Side-chain changes in a minibinder modeled against HypA

The target is HypA from Candidatus Omnitrophota, a protein that helps incorporate nickel into hydrogenase. Its site consists of a helix and a neighboring strand, against which a 93-residue minibinder sets its own sheet.

Target sequence: MHETGLIKNMLEAVRRVQEDHAGRRIEAITVEMSAFGGWDEGHFREHFQEAVGGTPWQDVRLEIKKVMTGPEARLVSVTFKDKN

Starting binder: SPAERLVRALRAARFDEPVIEAIAAILAEQGPDDPFRARMFRLPDGGWSLYVKYRRPDPNTVYFLTLRARDPADPLPLSARGDVEAFAALLRR

Structure prediction before any mutation:
């Protein structure tokens, strides 16, 4: 799977969660990246920013945690801004 | 019930029974008042995503488990091998 395709899968999951939480604002998206998966964090951030450009999430904080095992990249969580 | 429907969907997608049982246990711990506690949906690449809204550790955070049927021909990522027990431990903190 190309990096772009994986990001599209992640954003579809984010979109579905956003739909279920209308009126809430997403503050952060957390992704785990394998330290040994061969993907560069900077290139991943660049592709992610390209993918969210022009969407409601273009300014959302992308948190990347490096992990020793697992797939090249994995969507872990979405954090909503506090209601207040 | 939403939990019974999810279990049936996982079986229809041919996930391993230990995986299904672990997910069902997580859903059984949630109360009846949160209609978005677990959702399963198809991804563009043909895989499945499950997200779980759980009251702890953070009510503002929704957690994901990417799921794939156990099939050697399936492309990456390895969703079903994502440890459901580690996912449950994260949700139960």
């Amino acid at each position: 799977m190309h990096e772009t395709g994986l990001i599209k899968n992640m954003l579809e999951a984010v979109r579905r969660v956003q739909e279920d939480h209308a009126g809430r604002r997403i503050e952060a998206i957390t992704v785990e990246m394998s330290a040994f998966g061969g993907w560069d964090e900077g290139h991943f951030r660049e592709h992610f920013q390209e993918a969210v450009g022009g969407t409601p999430w273009q300014d959302v904080r992308l948190e990347i945690k490096k992990v020793m095992t697992g797939p090249e990249a994995r969507l872990v969580s979405v954090t909503f801004k506090d209601k207040n | 019930s939403p939990a019974e429907r999810l279990v049936r969907a996982l079986r229809a997608a041919r996930f391993d029974e230990p995986v299904i049982e672990a997910i069902a246990a997580i859903l059984a711990e949630q109360g009846p008042d949160d209609p978005f506690r677990a959702r399963m949906f198809r991804l563009p690449d043909g895989g499945w995503s499950l997200y779980v809204k759980y009251r702890r550790p953070d009510p503002n955070t929704v957690y994901f488990l990417t799921l794939r049927a156990r099939d050697p021909a399936d492309p990456l990522p390895l969703s079903a091998r994502g440890d459901v027990e580690a996912f449950a431990a994260l949700l139960r903190r």

All structures and binding outcomes here are computed predictions, not measurements. Initially, the binder's third strand pairs with the target backbone from V76 to F80, while its first and second strands and a loop cover the target helix from N9 to D20. Each trial changes the binder and is compared with the parent sequence, the best design up to that point.

Trial 1 is F41M/D45Y/Y51K/F64Q. In the parent sequence, F41 rests on target A13 and R16, D45 hydrogen-bonds to target N9, and Y51 meets target V17 and D20. F64 lies between the target's helix and strand, against A13, V17 and L75 through V78. There is reason to expect much weaker binding. No reliable pose emerges, perhaps because so much aromatic surface is replaced at once.

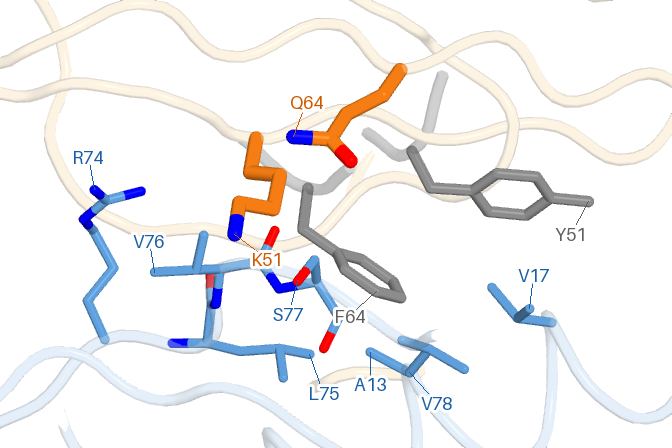
F64Q and Y51K, overlaid on the earlier pose, near target A13, V17 and R74 through V78, with old side chains gray, new ones orange and target residues blue. Here and below, any dashes link polar atoms that lie close in one sampled model; the discussion ignores those that don't recur across predictions.

Trial 2, K53N/F64I, replaces a second-strand lysine that grazes target H21, along with F64. The predicted outcome is essentially no change in affinity, and the parent sequence stays. N53 remains marginal. I64 keeps the backbone hydrogen bond to target V76 and packs against target L75 and S77, but leaves the helix, suggesting that a smaller hydrophobic residue can suffice.

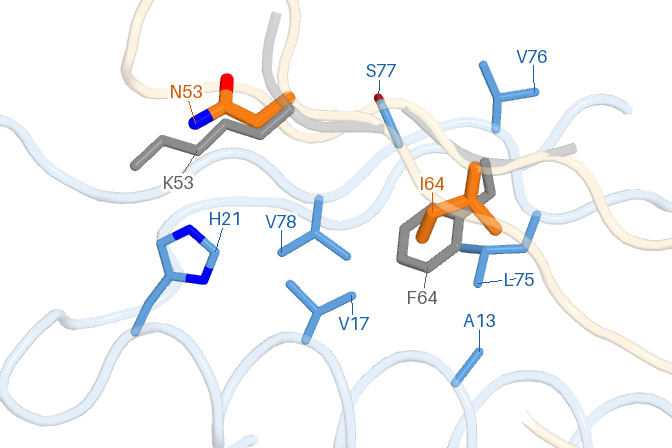
F64I and K53N near target A13, V17, H21 and L75 through V78.

Trial 3, F64W, enlarges the ring lying between the target's helix and strand. The modeled binder now binds less readily. W64 touches the same residues, but binder P44 and D45 each lose a contact with target N9. The extra bulk may nudge their loop away.

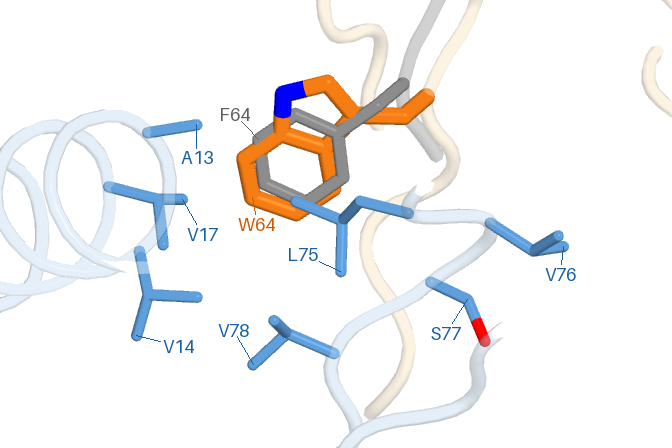
F64W beside target A13, V14, V17 and L75 through V78.

Trial 4, P44H/Y51K, replaces a loop proline resting on target N9 and E12 and the tyrosine hydrogen-bonded to target D20. Predicted affinity is reduced. The pose shifts, H44 makes no lasting contact, and K51 only brushes target A13. Lysine forms no salt bridge with target D20 to offset the lost packing.

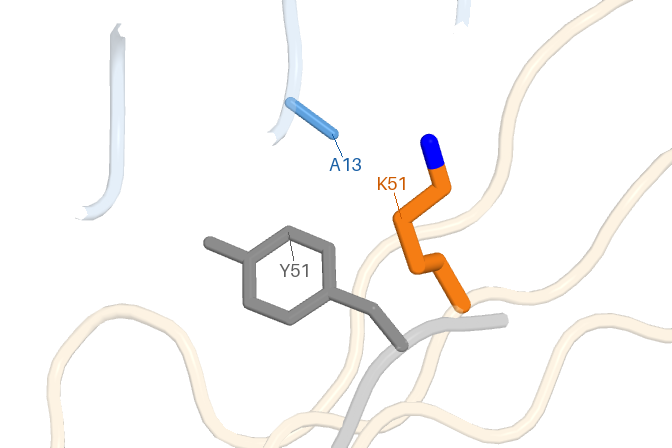
Y51K near target A13, with the old binder overlaid on the new pose.

Trial 5 is D45G/D58S/V62T/F64Y. Besides D45 at target N9 and F64 at the hydrophobic patch, it involves loop residue D58, which skims target T79, and third-strand V62, which packs against target V17. Binding is expected to be much weaker, and the pose is uncertain. Hydroxyl groups may suit this nonpolar surface poorly, though no single change can be blamed.

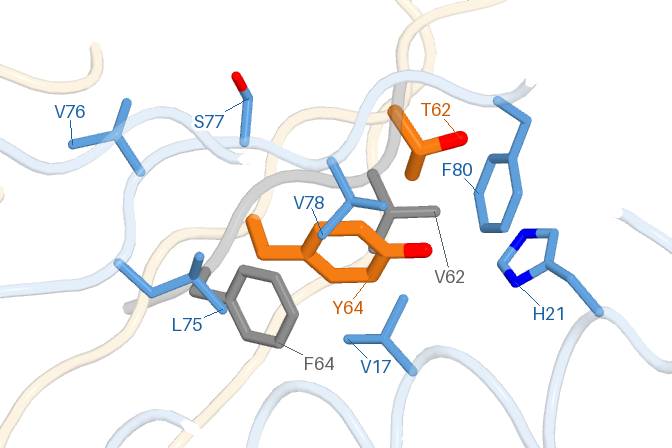
F64Y and V62T near target V17, H21, L75 through V78 and F80.

Trial 6, F41E/F64L, replaces both phenylalanines that touch target A13. The prediction is a loss of affinity. E41 forms a salt bridge with target R16 and L64 packs against target V17 and L75, but neither covers A13, and binder D45 loosens at target N9. The charge pair apparently cannot repay these losses.

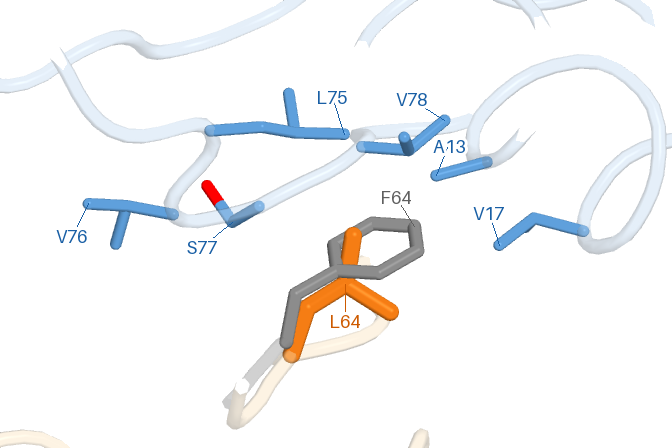
F64L beside target A13, V17 and L75 through V78.

Trial 7, R39K/F64E, changes the first-strand arginine paired with target D20 and the ring at the hydrophobic patch. In the model, the binder binds less readily. K39 preserves the salt bridge, while E64 packs only against target A13 and L75. Placing a carboxylate among nonpolar groups is the likelier cost.

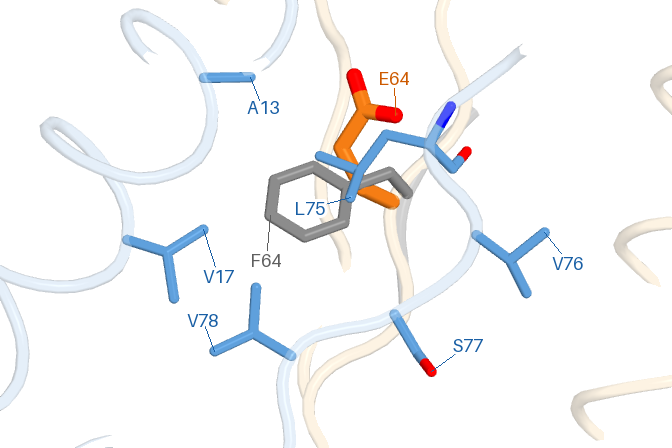
F64E beside target A13, V17 and L75 through V78.

Trial 8, F41L/Y51L, replaces the rings covering target A13, R16, V17 and D20. Computed affinity is reduced. L41 retains its partners, whereas L51 keeps target V17 but loses both packing and the hydrogen bond at D20. Hydrophobicity alone seems insufficient at binder position 51, although that change is not isolated.

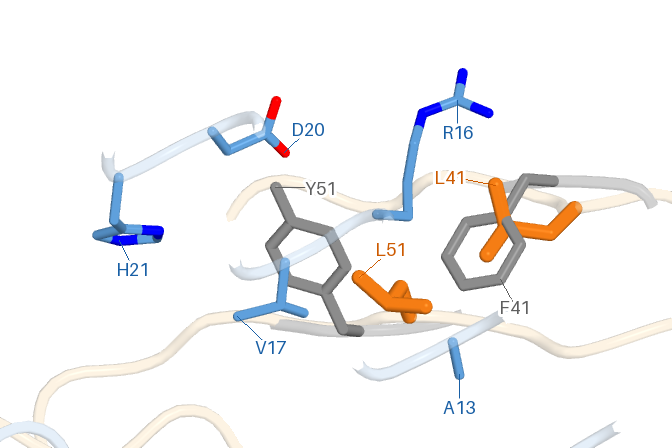
Y51L and F41L near target A13, R16, V17, D20 and H21.

Trial 9, F41P/L43R/D58M/F64H, alters both phenylalanines at target A13, plus L43 and D58, which lightly touch target N9 and T79, respectively. There is reason to expect far weaker binding. No dependable pose is found. Proline may disrupt the first strand, and histidine is more polar than the ring it replaces.

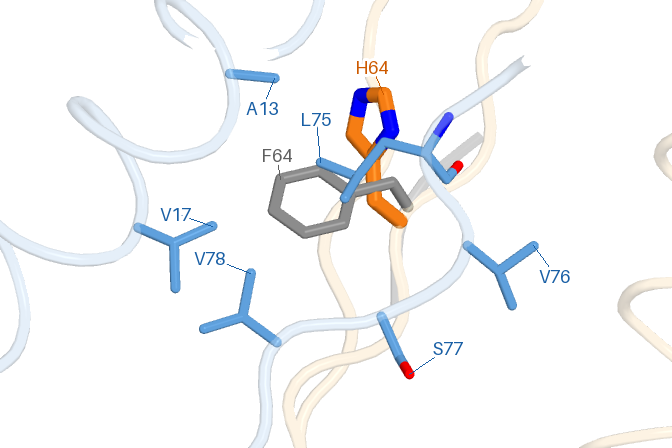
F64H beside target A13, V17 and L75 through V78.

Trial 10 is A28D/L76D/D83E/A86R, spanning the binder's second helix, a loop and the third helix, all at positions without stable target contact. The predicted outcome is a gain of affinity, and this variant becomes the parent sequence. Binder D28 and D76 remain off the interface. E83 forms a salt bridge with target R74, and R86 forms one with target E32 while lying against the like-charged R74. The longer, complementary side chains plausibly explain the gain, though the changes are not separated.

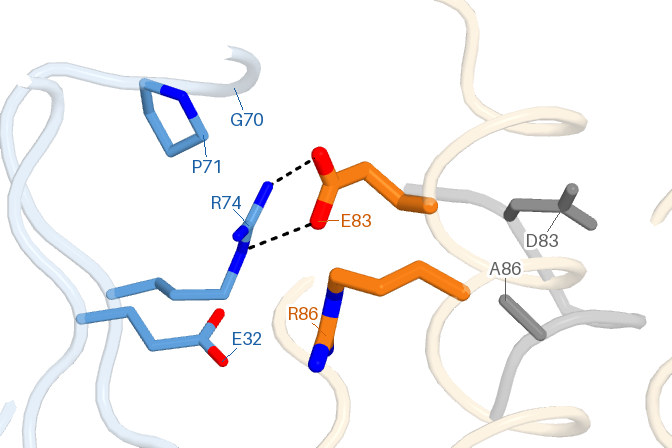
D83E and A86R near target E32, G70, P71 and R74.

Trial 11 is P44K/S49M/N60M/V62H. P44 rests on target N9 and E12, second-strand S49 grazes target A13, loop residue N60 hydrogen-bonds to target R24 and D82, and V62 meets target V17. The binder is predicted to bind less readily. M49 gains packing on target A13 and L75, and H62 trades target V17 for H21 and F80. However, K44 scarcely reaches the target, and hydrogen bonds to target N9, D20, R24 and D82 disappear, probably outweighing the new packing.

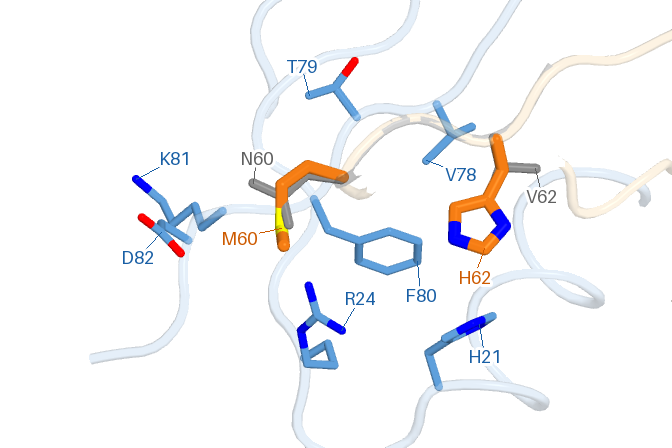
V62H and N60M near target H21, R24 and V78 through D82.

Trial 12, P44M/E83I, replaces the proline at target N9 and E12 and the glutamate paired with target R74. Modeled affinity is reduced. M44 packs against target K8 instead, and I83 makes only glancing contact with R74. Losing the salt bridge, the proline's fit, or both could be responsible.

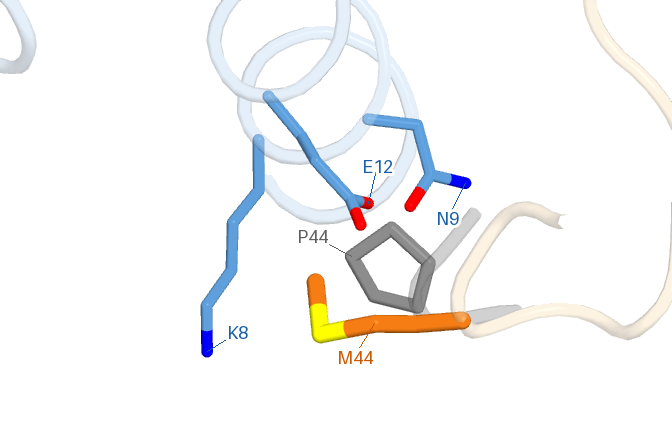
P44M near target K8, N9 and E12.

Trial 13, Q30L/K53R, changes a second-helix residue with no lasting target contact and the lysine grazing target H21. Binding is expected to be stronger, and both changes are carried forward. L30 stays off the interface and R53 remains marginal, but binder L90 now packs against target V76. The benefit may be indirect, through the seating of the third helix.

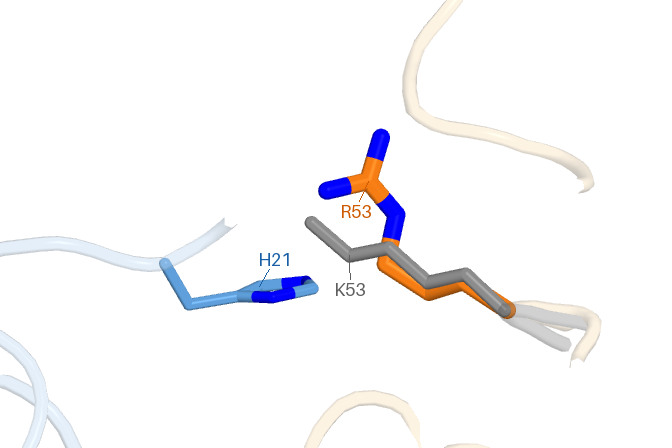
K53R beside target H21.

Trial 14 is L43S/P44W/Y63D/R86N. L43 and P44 lie at target N9, third-strand Y63 packs against target S77, and R86 pairs with target E32. The prediction is a large loss of affinity. S43 stays marginal, W44 packs against target G5 and N9, D63 hardly reaches the target strand, and N86 loses its contacts. Binder L90 also leaves target V76, so weakened support along the target's sheet is a likely cause.

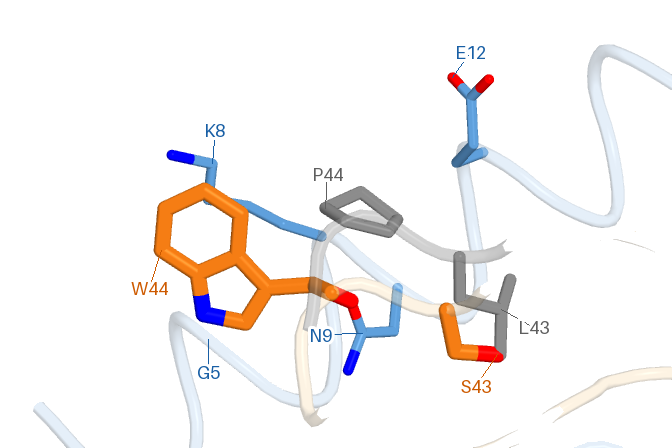
P44W and L43S near target G5, K8, N9 and E12.

Trial 15, I26V, shortens a second-helix residue that makes no sustained target contact. The modeled binder now binds more readily, and the change joins the parent sequence. V26 is also off the interface. Binder R37 gains a hydrogen bond to the backbone of target D20 as R39 loses its salt bridge there, and R53 approaches the like-charged target R24. These shifts do not clearly explain the gain.

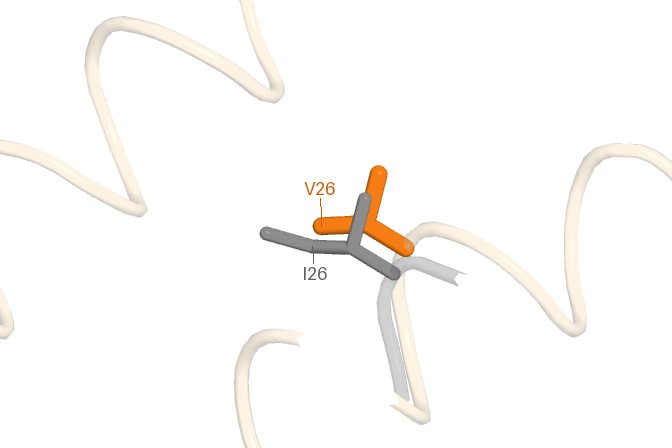
I26V, with no target residue close enough to be drawn.

Trial 16, P2L, changes the start of the binder's first helix, away from the target. Predicted affinity is reduced. L2 makes no contact, while the R39 salt bridge to target D20 returns and the R37 hydrogen bond disappears. The contacts offer no clear cause.

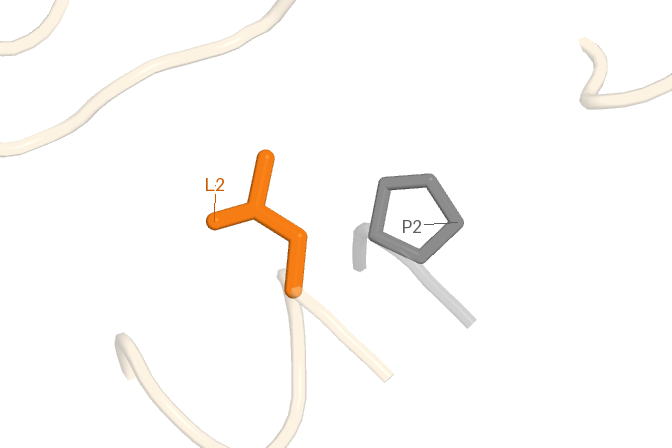
P2L, with no target residue near enough to show.

Trial 17, Y63N, replaces the ring lying on target S77. There is reason to expect much weaker binding. N63 only brushes target V76 and S77, and binder R37 loses its hydrogen bond. This single change suggests that the tyrosine's broad surface supports the strand pairing, consistent with the earlier variant containing Y63D.

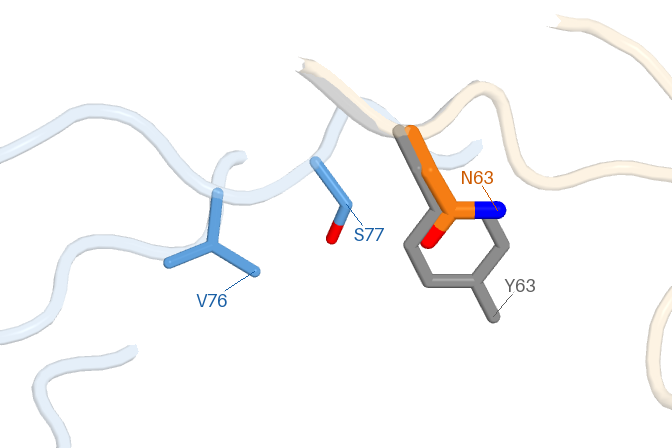
Y63N beside target V76 and S77.

Trial 18, F41V, shrinks the residue covering target A13 and R16. The predicted outcome is a loss of affinity. V41 reaches only R16, and binder Y51 loses packing against target D20 and H21. The phenylalanine probably both covers the helix and steadies the neighboring tyrosine.

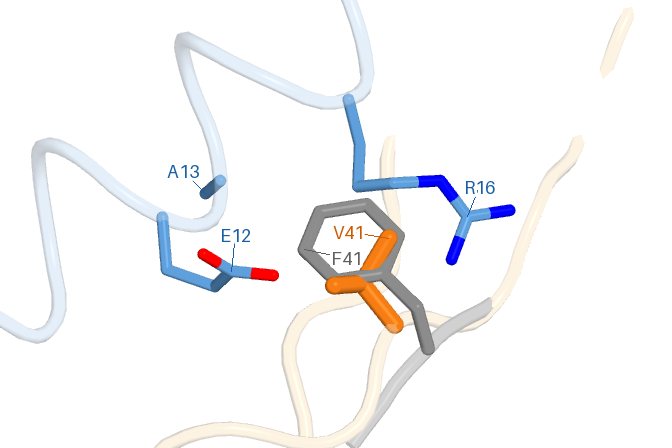
F41V near target E12, A13 and R16.

Trial 19 is F41L/N60Q/Y63H/R86K. The original residues contact target A13 and R16, R24 and F80, S77, and E32, respectively. The binder is predicted to bind far less readily. L41 and K86 keep their partners, and Q60 exchanges a hydrogen bond with target R24 for one with D82. H63 makes little contact with target V76 and S77, making it the leading suspect given the result for Y63N.

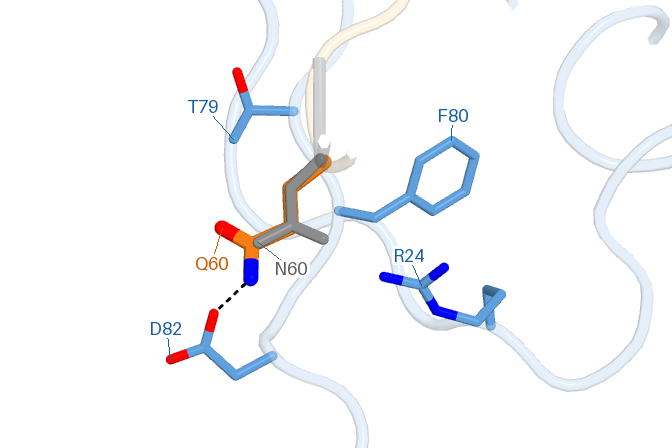
N60Q near target R24, T79, F80 and D82.

The best design is the parent sequence from trial 15, carrying I26V/A28D/Q30L/K53R/L76D/D83E/A86R. Its interface is modeled with confidence, and its predicted binding is far stronger than that of the starting binder.

Final binder: SPAERLVRALRAARFDEPVIEAIAAVLDELGPDDPFRARMFRLPDGGWSLYVRYRRPDPNTVYFLTLRARDPADPDPLSARGEVERFAALLRR

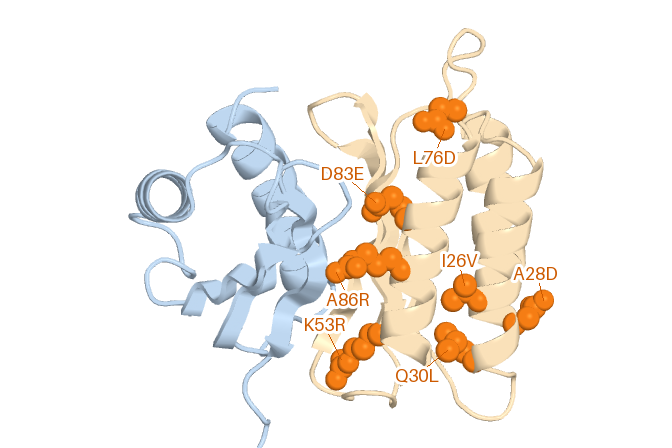
The whole final complex, with the target pale blue, the binder pale orange and side chains that differ from the start as orange spheres.

The predictions favor a binder strand paired with target V76 through F80, with valine at binder position 62 and tyrosine at 63 over target S77. Position 64 suits phenylalanine, with isoleucine tolerated in one combination. Along the target helix, they favor F41 over A13 and R16, Y51 against V17 and D20, and the P44 and D45 loop at N9. At the edges, the preferred design has N60 hydrogen-bonded to target R24, R53 at target H21, L90 on target V76, and oppositely charged partners for target R74 and E32 in E83 and R86. The predictions argue against smaller polar residues at 63, tryptophan or polar residues at 64, and giving up aromatic packing on the helix for a possible salt bridge.